Client: The target is a cystatin-B-like protein from Myliobatiformes, the stingrays and their relatives, possibly a single domain: MTNQGTAGGMANTTEANAKIQAIADVVKTAVQEKLGRELEVYQVNSYRSQMVAGTVYFIKILTGPGDECIHIRVMASLPHTGGGIFLHGIEDHKKLCDPITYF

The starting nanobody is: EVQLVESGGGTVQPGGSLRLSCEVSGTIVENNIVGWDRQAPGKQRELVATILLGDVLYYADSVKGRFAISRDKDKNTVYLEMNNLKPEDTAVYYCDVLVQNPDTGEPVDSWGQGTQVTVSS

Where do they meet?

Consultant: The site spans a target helix carrying K19, A22, I23, D25 and V26, strand residues including Y47, S49, M51, A76 and I85, and loop residues such as T14 and P79. The nanobody's CDR2 lies against the helix and strands, its CDR3 reaches K19, S49 and M51, and its CDR1 and framework also make contact. Numbering is sequential along each chain, with no antibody scheme. Every structure and outcome here is a model's prediction of the interface, and none is a laboratory measurement.

Client: The starting design is our incumbent, the best so far. What does D109→T in CDR3 do?

Consultant: Predicted binding is essentially unchanged. D109 forms a salt bridge with target K19, whereas threonine has no stable contact. The binder's D96 also pairs with that lysine, which may make this bridge dispensable. The incumbent stays.

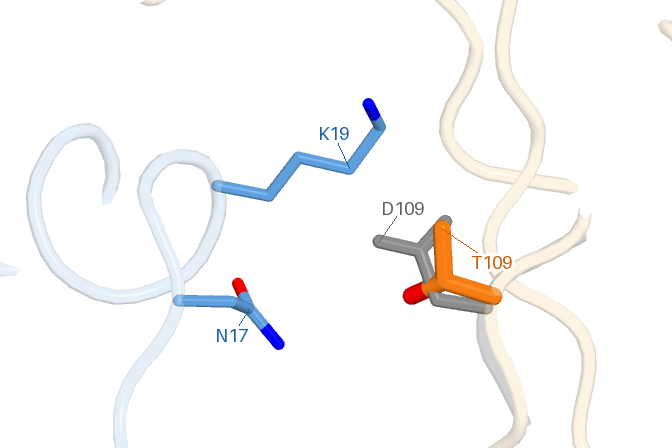
D109→T near target N17 and K19, with the old side chain gray, the new one orange and target residues blue. Throughout, dashed lines are the polar contacts of just the one model drawn; the discussion ignores those that don't recur across predictions.

Client: And L52→I in CDR2?

Consultant: The modelled interaction gets weaker, so leucine stays. Both side chains rest against target A22, I23 and I85, so the contacts alone don't explain it. Isoleucine branches closer to the backbone and may fit this hydrophobic patch less comfortably.

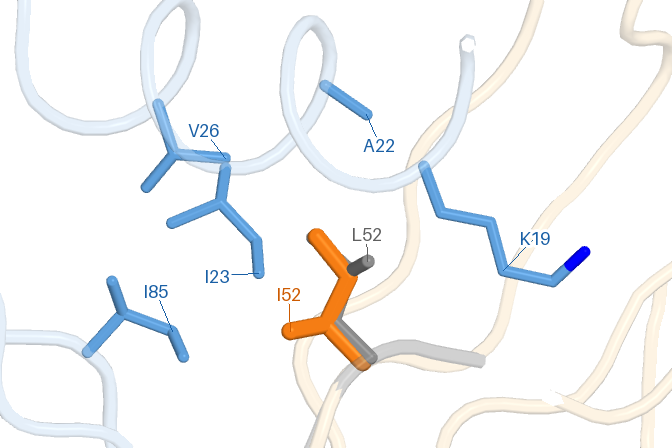
L52→I beside target A22, I23 and I85.

Client: What about L52→N?

Consultant: Predicted binding is sharply reduced. Leucine's packing on target A22, I23 and I85 gives way to a complex with no reliable arrangement. Asparagine is similar in size, but its polar amide is probably ill suited to these nonpolar neighbors.

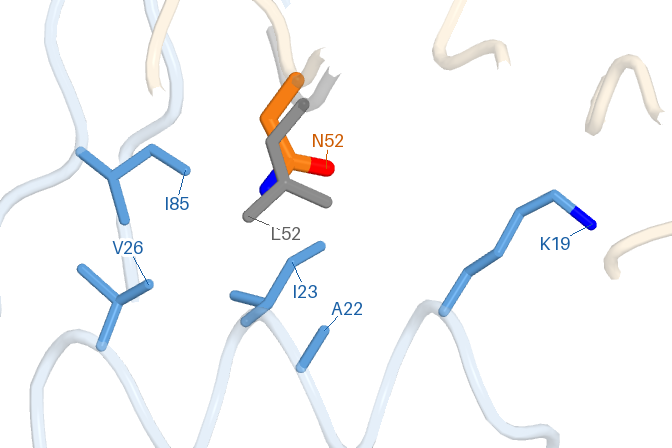
L52→N, laid onto the incumbent's pose, near target A22, I23 and I85.

Client: How does N31→D in CDR1 fare?

Consultant: It is predicted to be neutral and is not adopted. N31 only grazes target L78, and aspartate finds no lasting partner, so the added charge seems to have little to act on.

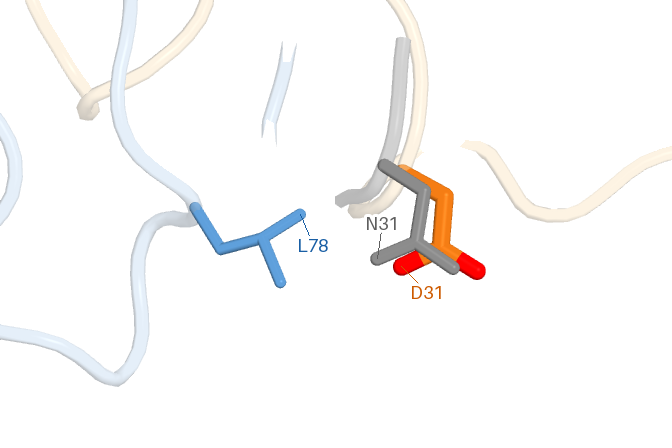
N31→D near target L78.

Client: Back in CDR2, what happens with L52→Y?

Consultant: It underperforms badly in silico. The model no longer places the binder with confidence. A tyrosine ring is plausibly too bulky for the space leucine fills between target A22, I23 and I85.

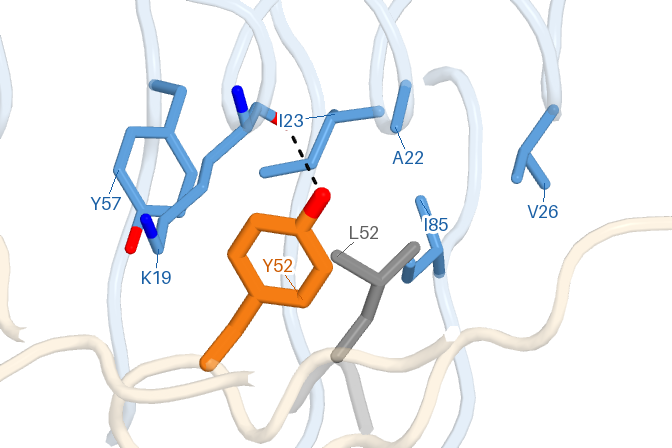
L52→Y with target A22, I23, Y57 and I85.

Client: And L52→T?

Consultant: The modelled interaction gets much weaker, again without a dependable binding geometry. Threonine is shorter, polar and branched near the backbone. Taken together, the substitutions suggest that the target's A22, I23 and I85 patch needs both leucine's hydrophobicity and its shape.

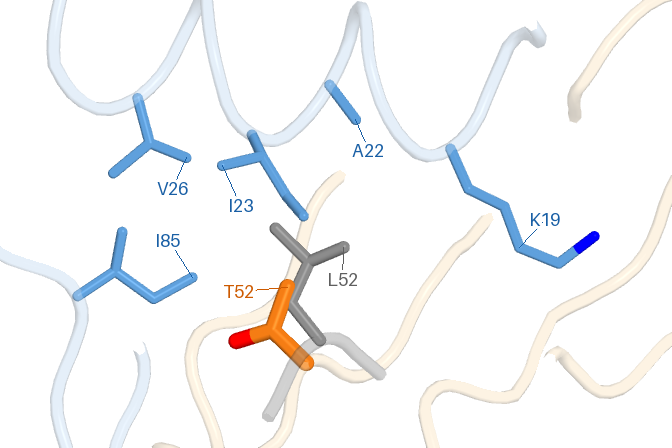
L52→T, overlaid on the incumbent's pose, near target A22, I23 and I85.

Client: What does L98→P/G105→S do in CDR3?

Consultant: The pair is predicted to be strongly deleterious. In the incumbent, L98 leans on target K19 and G105 just brushes target A11 and S49; the variant's placement is uncertain. Proline restricts the backbone and losing glycine removes flexibility, so either could distort the loop.

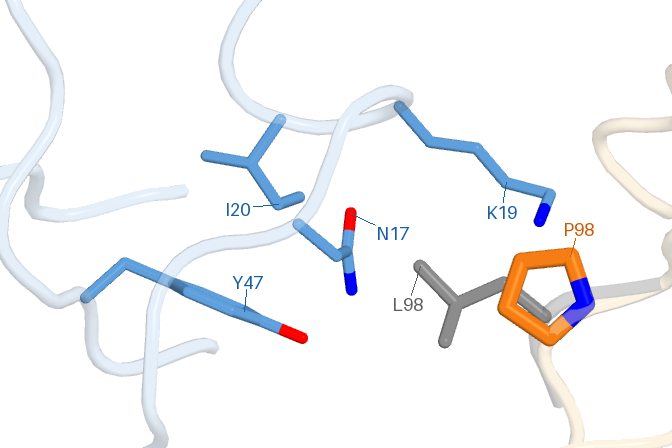
L98→P, superposed on the incumbent's pose, near target N17, K19 and Y47.

Client: How about I33→V/D109→Y, in CDR1 and CDR3?

Consultant: Predicted binding is reduced. I33 packs against target K19 and D109 pairs with its charge, but the variant has no trustworthy pose. Losing the bridge was tolerated with threonine, so the shorter valine, the bulky tyrosine or their combination may be responsible.

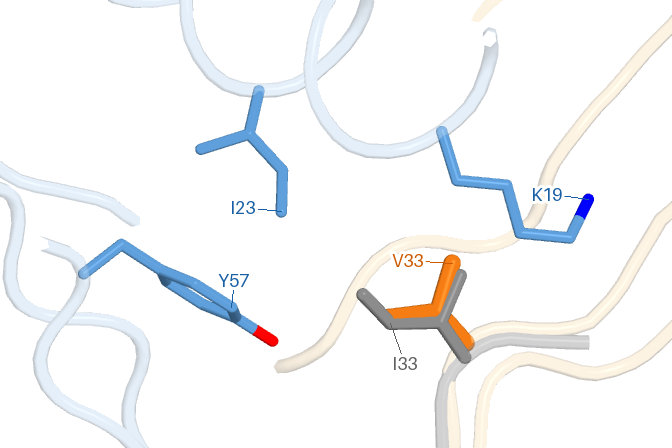
I33→V near target K19, I23 and Y57.

Client: And E30→D/Y58→N, in CDR1 and CDR2?

Consultant: This variant underperforms by a wide margin in silico, and the model cannot settle on a complex. E30 normally touches target P79, while Y58 lies on target A22 and D25 and hydrogen-bonds to D25. Asparagine lacks that ring and reach, but this round alone cannot assign blame.

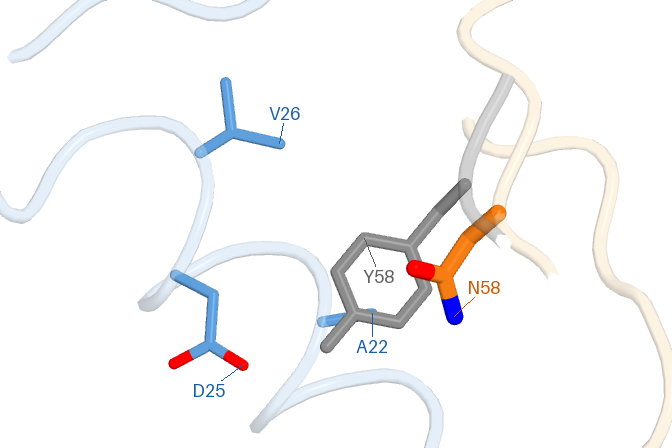
Y58→N beside target A22, D25 and V26.

Client: What does E30→D do alone?

Consultant: Predicted binding is about the same, and the incumbent stands. The shorter aspartate keeps the charge but only skims target P79. That contact appears to matter little, which points to Y58→N as the likely cause of the previous round's loss.

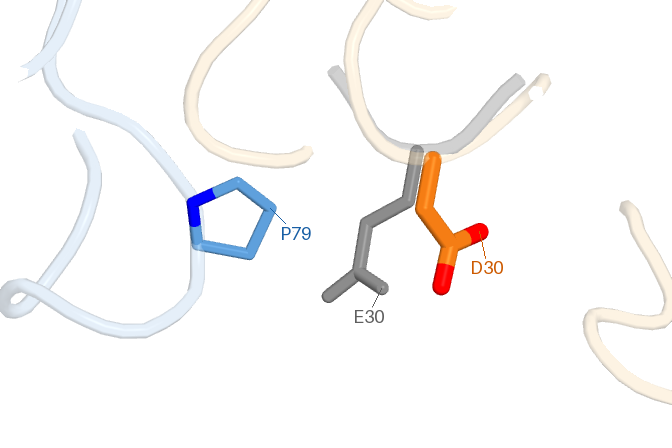
E30→D near target P79.

Client: What about V56→S in CDR2?

Consultant: The mutation is predicted to be highly deleterious. Valine sits against target V26 and I85, and with serine the binder's position becomes doubtful. A small hydroxyl side chain probably cannot cover this continuation of the hydrophobic patch.

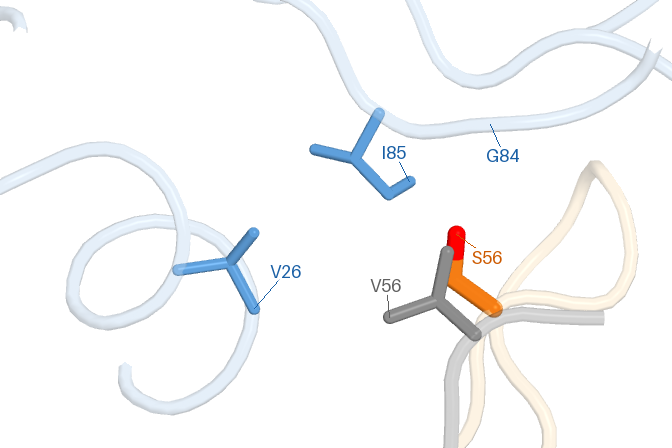
V56→S near target V26, G84 and I85.

Client: How does L53→Y/P107→S fare, in CDR2 and CDR3?

Consultant: The modelled interaction gets weaker. Tyrosine keeps leucine's contact with target A76 and adds packing and a hydrogen bond to target Y57. Serine keeps proline's contact with target Y47 and hydrogen-bonds to it, but loses target T14. The new bonds may not repay the cost of dehydrating polar groups or loosening the loop; the two effects cannot be separated.

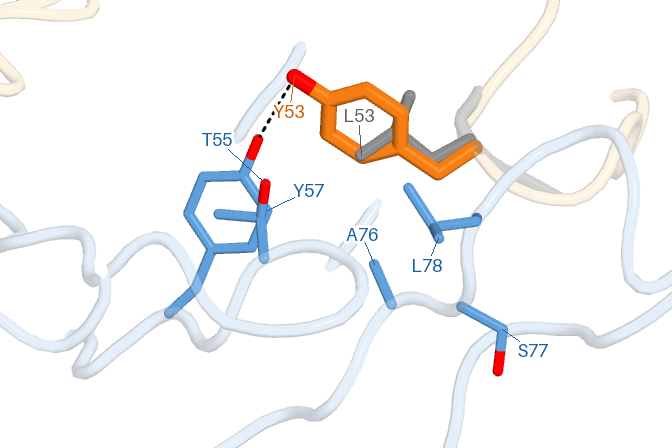
L53→Y with target Y57, A76 and S77.

Client: And V99→Y in CDR3?

Consultant: It outperforms the starting design in silico and becomes the incumbent. Neither valine nor tyrosine has a persistent target contact, so the contacts offer no explanation. The ring might support the loop's conformation, but that is conjecture.

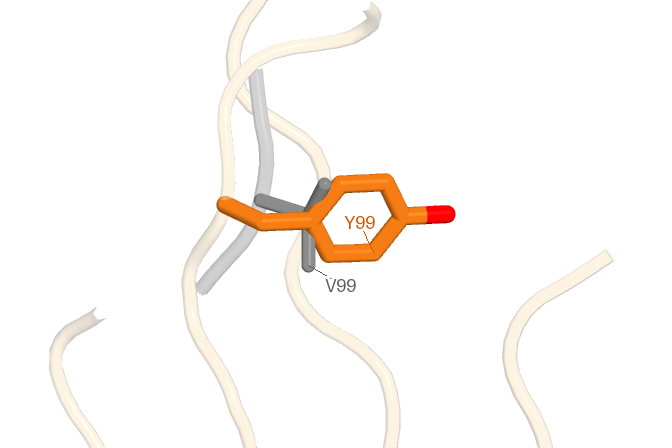
V99→Y, with no target residue close enough to be drawn.

Client: On that background, what does the neighboring Q100→H do?

Consultant: Predicted binding is improved, and histidine joins Y99 in the incumbent. Glutamine packs on target M51, but in the Y99 background lacks the hydrogen bond to target S49 seen at the start. Histidine makes both contacts, perhaps because its rigid ring presents a polar nitrogen while lying against methionine. Elsewhere, binder E30 regains its contact with target P79.

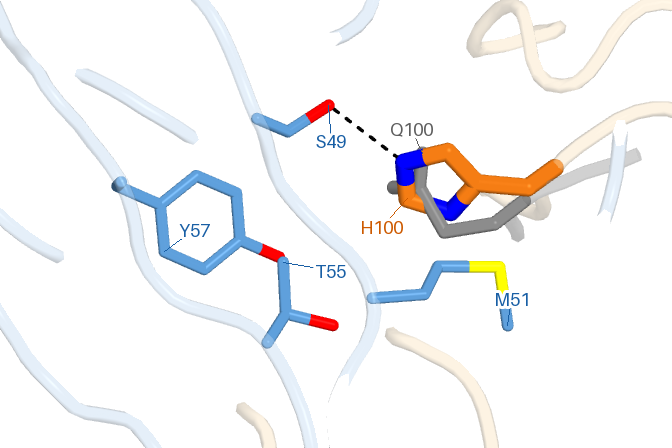
Q100→H beside target S49 and M51.

Client: What about L53→F in CDR2?

Consultant: It is predicted to be deleterious, so leucine remains. Phenylalanine extends the packing from target A76 to S77, but binder D55 loses its contact with target P79. The larger ring may nudge CDR2 out of place.

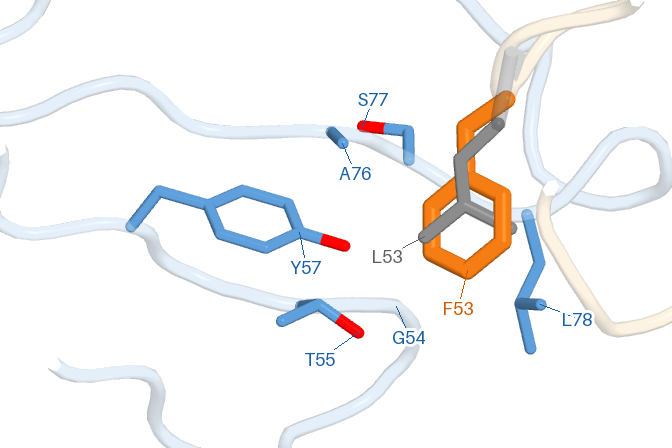
L53→F among target Y57, A76, S77 and L78.

Client: How does E30→D behave in this incumbent?

Consultant: It is again predicted to be neutral and is left out. Aspartate loosens the contact with target P79, while binder L53 picks up target L78. Either acidic side chain seems acceptable at this edge of the site.

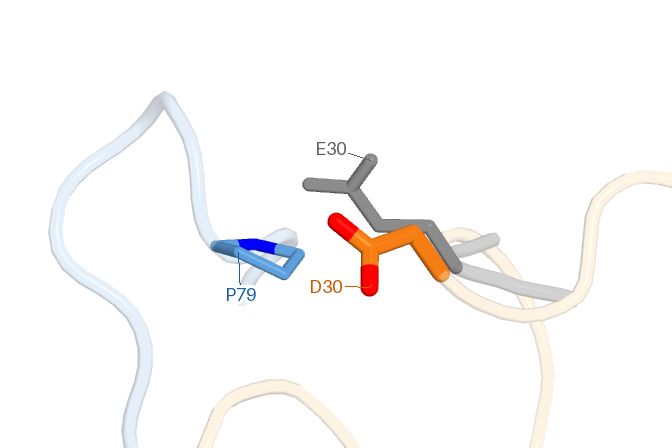
E30→D beside target P79.

Client: And L98→N/D109→E in CDR3?

Consultant: The modelled interaction gets stronger, and both mutations enter the incumbent. Position 98 trades packing on target K19 for a hydrogen bond to target N17. Glutamate preserves the salt bridge to K19, and the binder's framework D37 now forms one too. A more polar, acidic setting plausibly suits the lysine, though neither mutation can be credited alone.

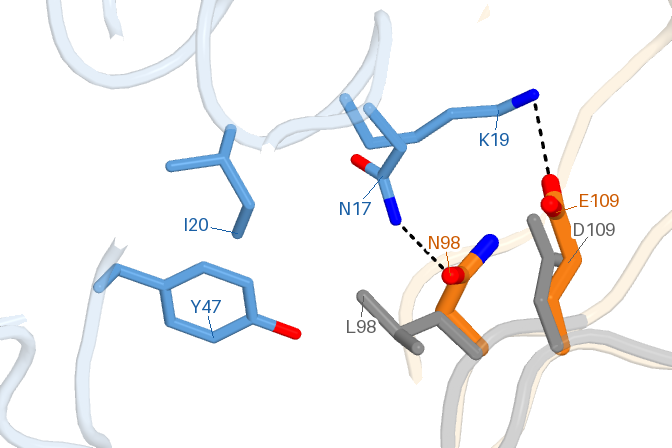
L98→N/D109→E around target N17, K19 and Y47.

Client: What happens with E30→D/L53→F, in CDR1 and CDR2?

Consultant: Predicted binding is reduced, and the pair is dropped. Either residue at position 30 hardly reaches target P79. Phenylalanine spreads from target A76 onto G54, S77 and L78, while binder D55 again loses P79. The earlier single mutations make the ring the likelier cause.

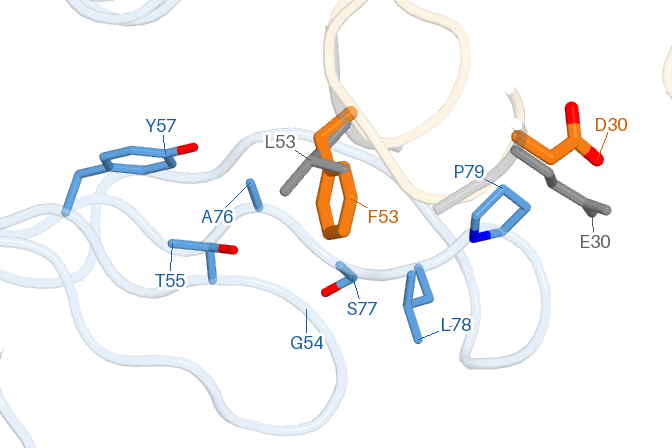
E30→D/L53→F with target G54, A76, S77, L78 and P79.

Client: And L53→F alone on this background?

Consultant: It underperforms the incumbent in silico. The ring touches target Y57 and L78 as well as A76, but binder G54 loses a backbone hydrogen bond to target G84, and binder D55 leaves target P79. The wider packing seems to come at the expense of how the rest of CDR2 sits.

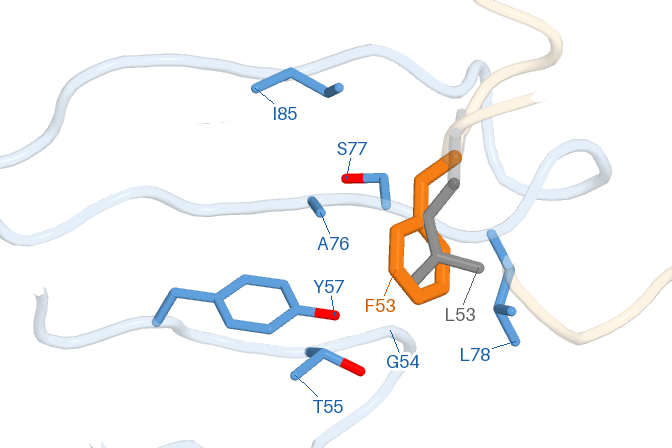
L53→F near target Y57, A76, L78 and I85.

Client: Which design is best overall?

Consultant: The one carrying L98→N/V99→Y/Q100→H/D109→E, all in CDR3. Its predicted binding is greatly improved over the start, and its interface is modelled with confidence. Its sequence is: EVQLVESGGGTVQPGGSLRLSCEVSGTIVENNIVGWDRQAPGKQRELVATILLGDVLYYADSVKGRFAISRDKDKNTVYLEMNNLKPEDTAVYYCDVNYHNPDTGEPVESWGQGTQVTVSS

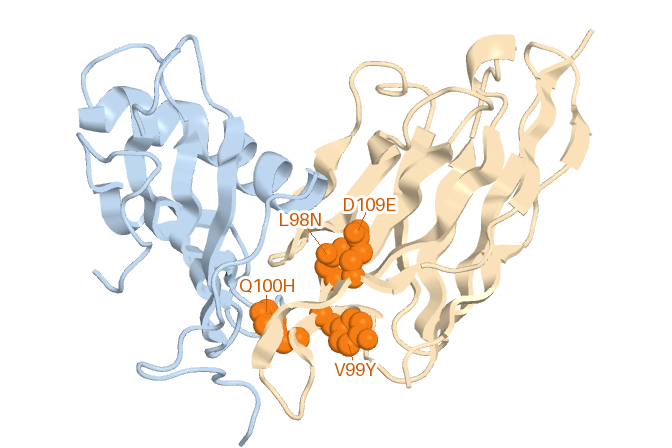
The final complex, with the target pale blue, the binder pale orange and side chains that differ from the start as orange spheres.

Client: So what does this target want from a binder?

Consultant: The predictions favor a closely fitted, largely hydrophobic CDR2. That means leucine at 52 against target A22, I23 and I85, valine at 56 against target I85, and leucine at 53 on target A76. Tyrosine at 58 probably matters too, covering target A22 and hydrogen-bonding to D25. The binder's G54 backbone bonds to target S77 and G84, with binder D55 resting on target P79.

Around target K19, the favored design places the acids D37, D96 and E109, with its I33 and L47 packing alongside and its N98 bonding to target N17. Histidine at 100 serves both target S49 and M51, and tyrosine at 99 helps without a steady contact. Binder E106 hydrogen-bonds to target N12 and binder P107 lies on target T14 and Y47, though neither position is changed on its own. Binder positions 30 and 31 tolerate aspartate without gain.

The predictions disfavor polar, bulky or differently branched replacements at 52, serine at 56, phenylalanine at 53 and probably asparagine at 58. Proline at 98 and tyrosine at 109 are suspect, but only as members of pairs. Extra contacts from a larger side chain are best avoided when they cost its neighbors their hold on the target.